# Editing a nanobody against a YpeB-like protein

The target is a YpeB-like protein with protease inhibitory function.

Target sequence: MKRTMLYRLIATLFVASAILFPGNAAAQVTLACAKRVDIVAFLGDHLSEKLSAVGKLDQSTIVEIYAAESGNWTLLMSDISGRSCIILSGDSWESIPVLPKA

Starting nanobody, numbered sequentially along the chain: QVQLAETGGGLVQPGGARTLSCAASESLDSLFAVGWYRQAPGKPRELVAEIIGEGITRYGDSLKGRFTISRDNAANTVNLQMNNLAPEDTALYYCNAVRLGGGRTKEYWGQGTQVTVSS

Structure prediction before any mutation:
């Protein structure tokens, strides 16, 4: 199974479980989606978070980490159409420097 | 214009509990984030808790576990449950909402509700 399909299946399952098991059965994965320019402005202006890392998920989708100096961070999924969704948020983000090659 | 109305403030004994409620003049679905901030005299305003979208939550330092933010779509309110209150929690508590558009954020603030914790 491709990693992209697995991530999409996991997100779908989280949304479906919220419908089937109401209450405190599980933490619900709720997407907060908007145009990427609007999400980036929200992260920067409201949360003081700047782009920290980027990864390619598939041909049309990237994953972005925005982080603040405080260590607060947000995981974004962005597509080539310019739409982004906040997937996760947390604290204590640490960047590990890329070591020079020998 | 989004108007925010806070209720639930007042005098609380140490160790006590209180729920604050923020009612919005528009559907919560039109707001990207809604949360609670507080400001004690002589201190900067600080985040207490915030809901982004329908369920992504953030808490101020050391407040998670004592304070819980939740969204009540039927009442169109965002509620802050505060437990085990201490004098350090005495502050004016403000509701904040964020709307997105045009590559900008718009913020709206309520007038605040006072919570006072005294022995």
């Amino acid at each position: 199974m491709k990693r992209t399909m697995l991530y999409r299946l996991i997100a779908t399952l989280f949304v479906a479980s919220a419908i089937l098991f109401p209450g405190n059965a599980a933490a619900q994965v709720t997407l907060a989606c908007a145009k990427r320019v609007d999400i980036v402005a929200f992260l920067g202006d409201h949360l003081s978070e700047k782009l920290s890392a980027v990864g390619k998920l598939d041909q049309s989708t990237i994953v972005e980490i925005y982080a603040a100096e405080s260590g607060n961070w947000t995981l974004l999924m962005s597509d080539i159409s310019g739409r982004s969704c906040i997937i996760l948020s947390g604290d204590s983000w640490e960047s590990i420097p890329v070591l020079p090659k020998a | 214009q989004v108007q925010l109305a806070e209720t639930g403030g007042g005098l609380v004994q140490p160790g006590g509990a209180r729920t604050l409620s923020c009612a919005a003049s528009e559907s919560l679905d039109s707001l990207f984030a809604v949360g609670w901030y507080r400001q004690a005299p002589g201190k900067p305003r600080e985040l207490v808790a915030e809901i982004i979208g329908e369920g992504i939550t953030r808490y101020g330092d050391s407040l998670k576990g004592r304070f819980t933010i939740s969204r009540d779509n039927a009442a169109n309110t965002v509620n802050l449950q505060m437990n085990n209150l201490a004098p350090e929690d005495t502050a004016l508590y403000y509701c904040n909402a964020v709307r997105l558009g045009g590559g900008r954020t718009k913020e709206y603030w309520g007038q605040g509700t006072q919570v006072t914790v005294s022995s």

All structures here are computed, so every effect on binding is a prediction rather than a measurement.

## 1. p.Ile52Thr

Is p.Ile52Thr worth making in the binder? Probably not; binding is predicted to fall sharply.

Ile52, in CDR2, packs against Phe42 on a target helix. With threonine, the mutant has no reliable modelled pose. A smaller, polar side chain probably covers the aromatic ring poorly. Isoleucine stays.

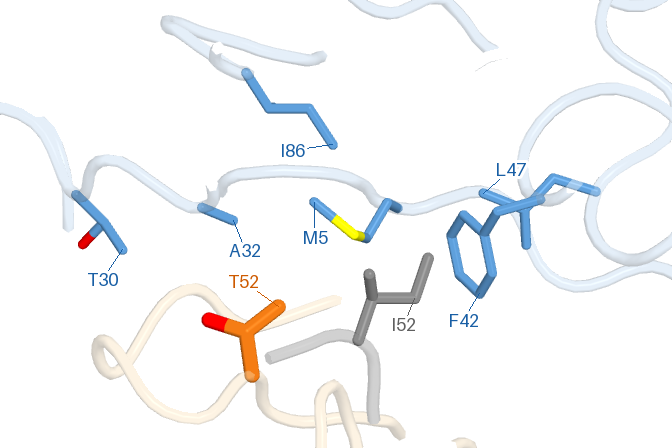
Binder edit p.Ile52Thr near target Phe42, Leu47 and Ile86, with the old side chain gray, the new one orange and target residues blue. Here and below, any dashes link polar atoms that lie close in one sampled model; the discussion ignores those that don't recur across predictions.

## 2. p.Gly103Pro

Relative to the best design so far, is the p.Gly103Pro mutant a tighter or a looser binder? Looser, the prediction says.

The backbone of Gly103, in CDR3, hydrogen-bonds to target Asp38, whereas proline makes no lasting contact. Binder Leu100 and Thr105 also leave target Phe42, and binder Phe32 leaves target Ile86. Proline is rigid and lacks an amide hydrogen, so it may both break the bond and distort the loop. Glycine stays.

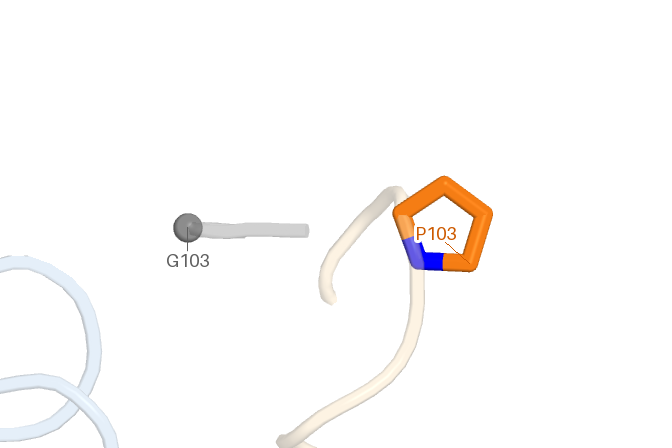
Binder edit p.Gly103Pro, with the old binder laid onto the new pose and no target residue close enough to draw.

## 3. p.Val98Met + p.Gly101Glu + p.Glu107Thr

Suppose p.Val98Met + p.Gly101Glu + p.Glu107Thr were present. Would the binder be poorer? Yes, it is predicted to be far poorer.

In the unedited CDR3, Val98 packs against target Phe42 and His46, Gly101 grazes Asp38, and Glu107 hydrogen-bonds to His46. The mutant cannot be placed with confidence. Methionine might crowd the helix, or the new glutamate repel Asp38, but the causes cannot be separated. None of the edits is kept.

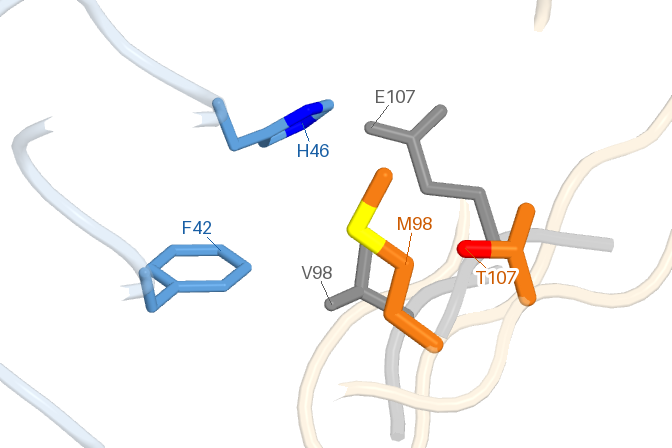
Binder edits p.Val98Met and p.Glu107Thr with target Phe42 and His46.

## 4. p.Leu100Ile

If the binder carried p.Leu100Ile, would binding get stronger? Yes, it is predicted to strengthen.

Both side chains pack against target Asp38 and Phe42, but with isoleucine, binder Gly102 gains a backbone hydrogen bond to Asp38. Branching closer to the backbone may settle CDR3 against the helix while preserving the hydrophobic contact. This mutant becomes the best design so far.

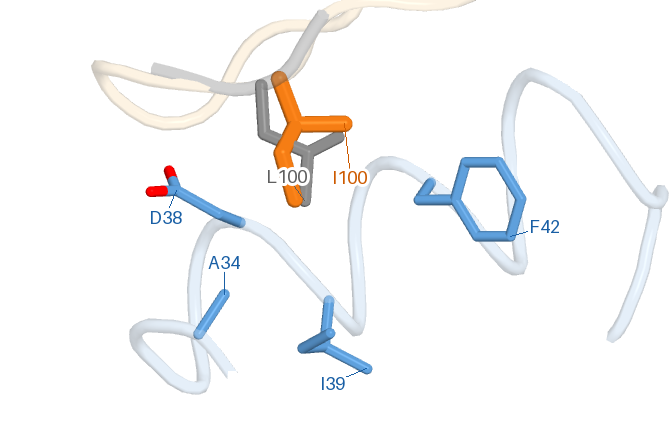
Binder edit p.Leu100Ile with target Ala34, Asp38, Ile39 and Phe42.

## 5. p.Gly101Arg + p.Lys106Tyr + p.Glu107Asn

Does the binder bind better with p.Gly101Arg + p.Lys106Tyr + p.Glu107Asn? No, predicted binding is worse.

Arginine only brushes target Asp38, as glycine does, and forms no salt bridge. Position 106 has no steady contact either way, and Asn107 retains the hydrogen bond to target His46. The contacts do not explain the loss, and the edits are dropped.

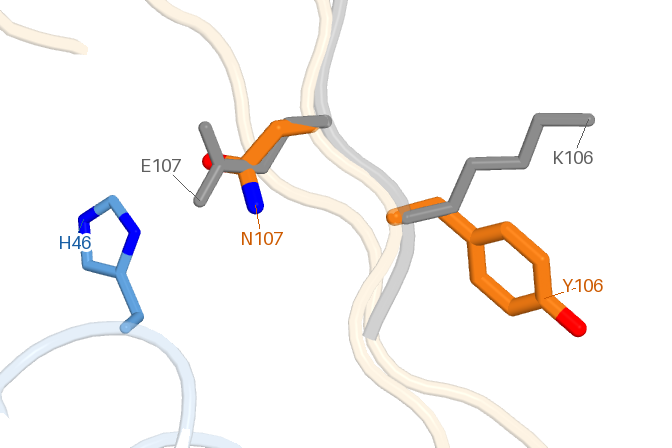
Binder edits p.Glu107Asn and p.Lys106Tyr with target His46.

## 6. p.Thr57Leu

Is p.Thr57Leu worth making? Not for binding; no change is expected.

Neither residue at this CDR2 position holds a contact with the target, so the added hydrophobic surface apparently has nothing to cover. Threonine stays.

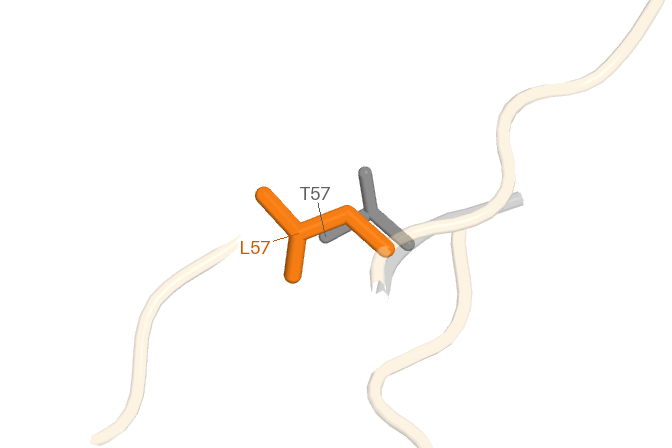
Binder edit p.Thr57Leu, with no target residue close enough to draw.

## 7. p.Val98Ile

Is the p.Val98Ile mutant tighter or looser than the best design so far? Neither; predicted affinity is about equal.

Isoleucine packs against target Phe42 and His46 just as valine does. The site seems to accept an extra carbon without rewarding it. Valine remains.

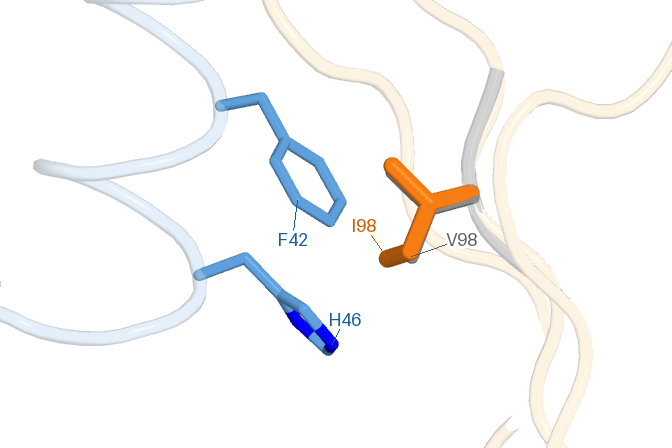
Binder edit p.Val98Ile with target Phe42 and His46.

## 8. p.Gly102Arg

Suppose p.Gly102Arg were present. Would the binder be poorer? No, it is expected to be about as good as before.

Binder position 102 hydrogen-bonds to target Asp38 through its backbone in both designs. Arginine adds no salt bridge, which may be why its charge brings no benefit. The edit is not adopted here.

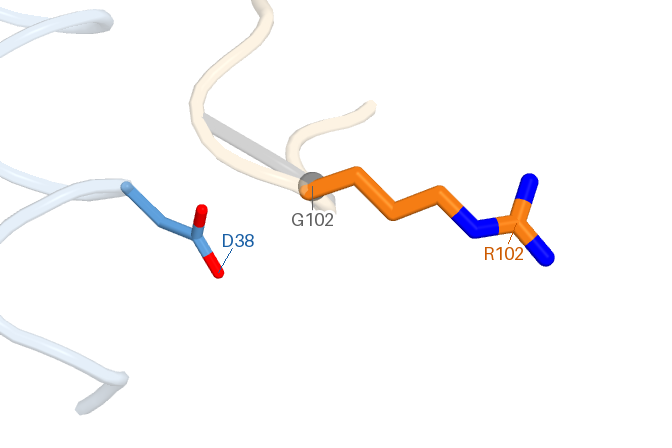
Binder edit p.Gly102Arg with target Asp38.

## 9. p.Gly55Val + p.Thr57Leu + p.Val98Ile

With p.Gly55Val + p.Thr57Leu + p.Val98Ile, would binding get stronger? No, it is predicted to stay about the same.

Position 55, in CDR2, goes from grazing target Thr30 to grazing Leu31. Leu57 again has no steady partner, and Ile98 still packs on target Phe42 and His46. Binder Thr105 gains a hydrogen bond to target Asp45 while binder Glu107 loses its bond to His46, possibly an even trade. Nothing is carried forward.

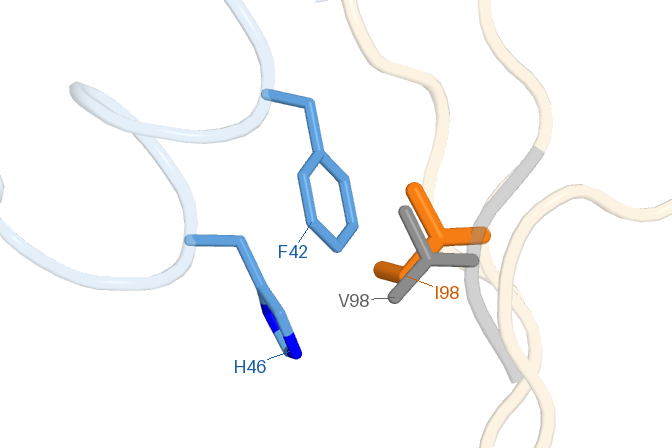
Binder edit p.Val98Ile, part of this mutant, with target Phe42 and His46.

## 10. p.Asn96Arg

Does the binder bind better with p.Asn96Arg? No, it is predicted to bind worse.

Asn96, at the base of CDR3, makes only glancing contact with target His46, whereas arginine hydrogen-bonds to it. That gain does not explain the loss. Perhaps accommodating the bulky, charged group costs more than the bond returns. Asparagine is retained.

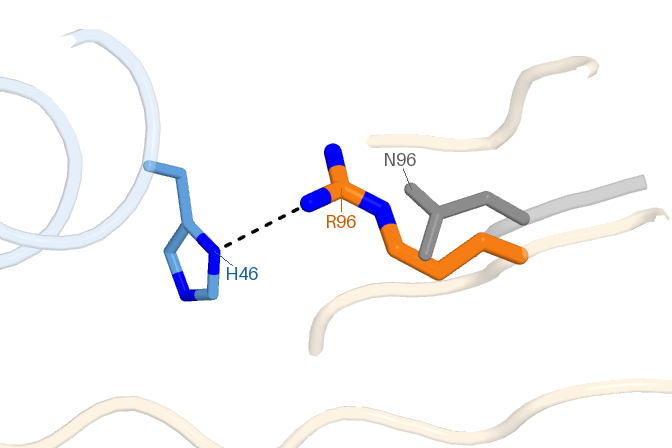
Binder edit p.Asn96Arg with target His46.

## 11. p.Ile100Asp

Is p.Ile100Asp worth making? Probably not; a large drop in binding is predicted.

Isoleucine's packing against target Asp38 and Phe42 gives way to a negative charge beside the negative Asp38. Binder Gly102 loses its hydrogen bond to Asp38, and binder Glu50 exchanges its bond to target His46 for packing on Phe42. Repulsion and lost hydrophobic cover probably both contribute. Isoleucine stays.

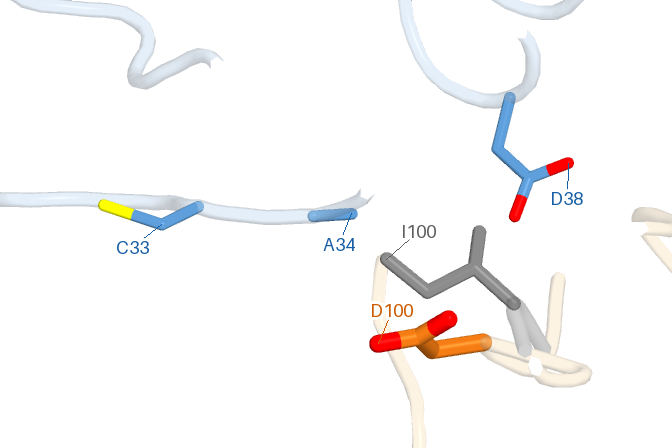
Binder edit p.Ile100Asp with target Cys33, Ala34 and Asp38, the old binder laid onto the new pose.

## 12. p.Ile56Leu

Is the p.Ile56Leu mutant tighter or looser than the best design so far? Neither; the two are predicted to bind about equally.

Ile56, in CDR2, packs against target Thr30 in a loop and Ile86 in a strand. Leucine keeps only the Ile86 contact, suggesting that this is the more useful one. The edit is not kept.

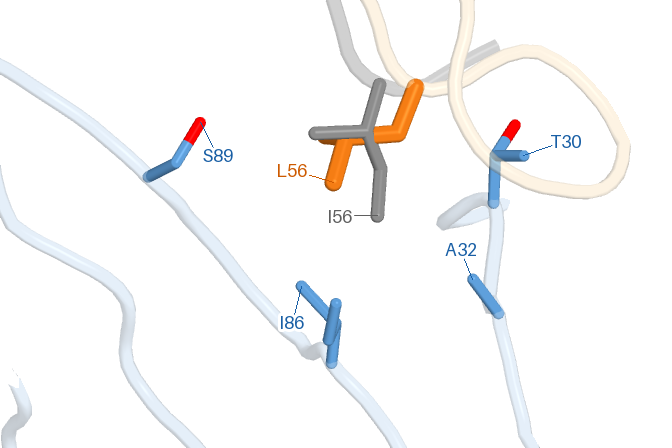
Binder edit p.Ile56Leu with target Thr30, Ala32, Ile86 and Ser89.

## 13. p.Glu50Ile + p.Asn96Lys + p.Gly102Arg

Suppose p.Glu50Ile + p.Asn96Lys + p.Gly102Arg were present. Would the binder be poorer? No, it is predicted to be better.

Position 50, in CDR2, trades a hydrogen bond to target His46 for hydrophobic packing on Phe42. Lys96 now hydrogen-bonds to His46, and Arg102 keeps the backbone bond to target Asp38. Binder Thr105 gains hydrogen bonds to target Asp45 and His46, although binder Glu107 loses its bond to His46.

Since p.Gly102Arg alone is neutral, the gain probably involves position 50, position 96 or both. Lysine is slimmer than the arginine tried at 96 and has a different neighbour at 50, so its own contribution is unknown. All three edits enter the best design so far.

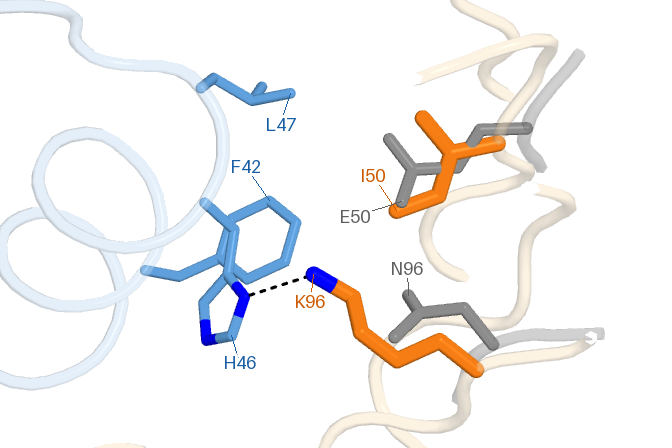
Binder edits p.Glu50Ile and p.Asn96Lys with target Phe42, His46 and Leu47.

## 14. p.Ile52Leu + p.Lys96Leu + p.Val98Arg

If the binder carried p.Ile52Leu + p.Lys96Leu + p.Val98Arg, would binding get stronger? No, it is predicted to weaken greatly.

No dependable pose emerges. Leu52 reshapes a contact with target Phe42, Leu96 cannot supply lysine's hydrogen bond to His46, and Arg98 puts a long, charged group where valine packs against both rings. Any of these could be responsible, and all are discarded.

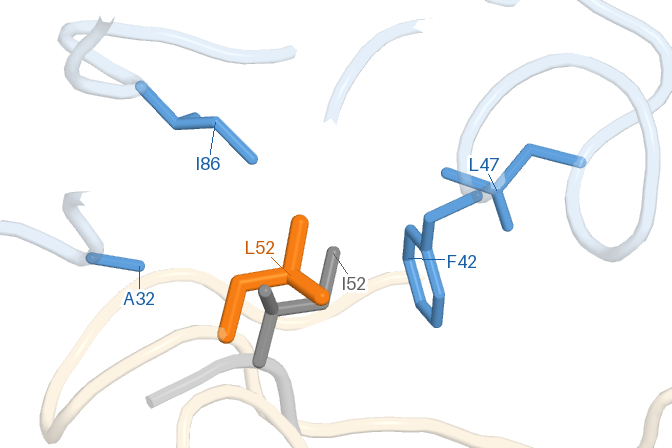
Binder edit p.Ile52Leu with target Ala32, Phe42, Leu47 and Ile86.

## 15. p.Ile100Val + p.Arg102Tyr + p.Thr105Tyr

Does the binder bind better with p.Ile100Val + p.Arg102Tyr + p.Thr105Tyr? No, predicted binding is far worse.

Before the edits, Ile100 packs against target Asp38 and Phe42, and the Arg102 backbone bonds to Asp38. Thr105 nestles against target Ala41, Phe42 and His46, hydrogen-bonding to Asp45 and His46. The mutant's position on the target is uncertain. Tyrosine may be too large for threonine's niche, though the other edits could also matter. None is kept.

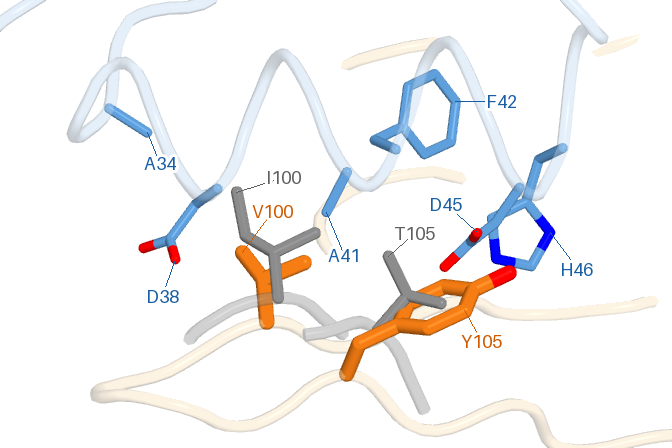
Binder edits p.Thr105Tyr and p.Ile100Val with target Asp38, Ala41, Phe42, Asp45 and His46, the mutant laid onto the earlier design's pose.

## 16. p.Gly55Ile + p.Val98Ile + p.Gly101Ile

Is p.Gly55Ile + p.Val98Ile + p.Gly101Ile worth making? Probably not; binding is predicted to fall steeply.

Position 55 goes from brushing target Thr30 to packing on Val29, Ile98 retains Phe42 and His46, and position 101 loses its light touch on Asp38. Binder Glu54 gains contacts with target Val29 and Thr30, but binder Arg58 and Arg102 lose hydrogen bonds to target Thr74 and Asp38, respectively. Since p.Val98Ile is neutral earlier, replacing one or both flexible glycines is the likelier cause. The edits are dropped.

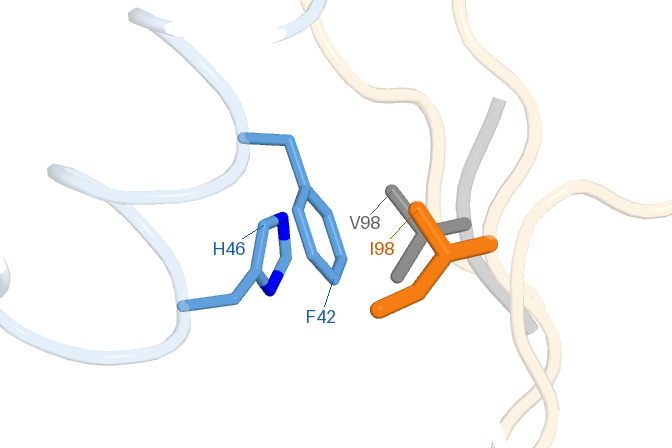
Binder edit p.Val98Ile, one edit of this mutant, with target Phe42 and His46.

## The resulting design

The best design overall carries p.Glu50Ile + p.Asn96Lys + p.Leu100Ile + p.Gly102Arg. It has a confidently modelled interface and is predicted to bind far better than the starting nanobody.

Final sequence: QVQLAETGGGLVQPGGARTLSCAASESLDSLFAVGWYRQAPGKPRELVAIIIGEGITRYGDSLKGRFTISRDNAANTVNLQMNNLAPEDTALYYCKAVRIGRGRTKEYWGQGTQVTVSS

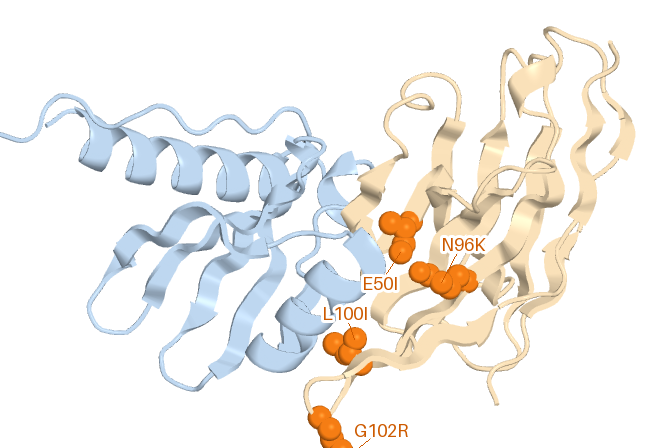
The whole final complex, with the target pale blue, the binder pale orange and side chains that differ from the start as orange spheres.

## What this target wants

The predictions favor hydrophobic cover around target Phe42, supplied by binder Phe32, Ala33, Ile50, Ile52, Val98 and Ile100. Isoleucine is the best residue tried at 52 and 100, while valine and isoleucine both suit 98.

Along the same helix, they favor polar partners: binder Lys96 for target His46, the small Thr105 for Asp45 and His46, and the backbone at 102 and 103 for Asp38. On the target's strands, binder position 56 takes isoleucine or leucine against Ile86. Binder Arg58, never edited, hydrogen-bonds to target Thr74 and Ser89 and forms a salt bridge with the loop residue Glu49.

The predictions disfavor threonine at binder position 52, aspartate at 100, proline at 103 and, at least alongside Glu50, arginine at 96. Every mutant that replaces Gly101 or enlarges Thr105 also fares worse, though neither change is tested alone.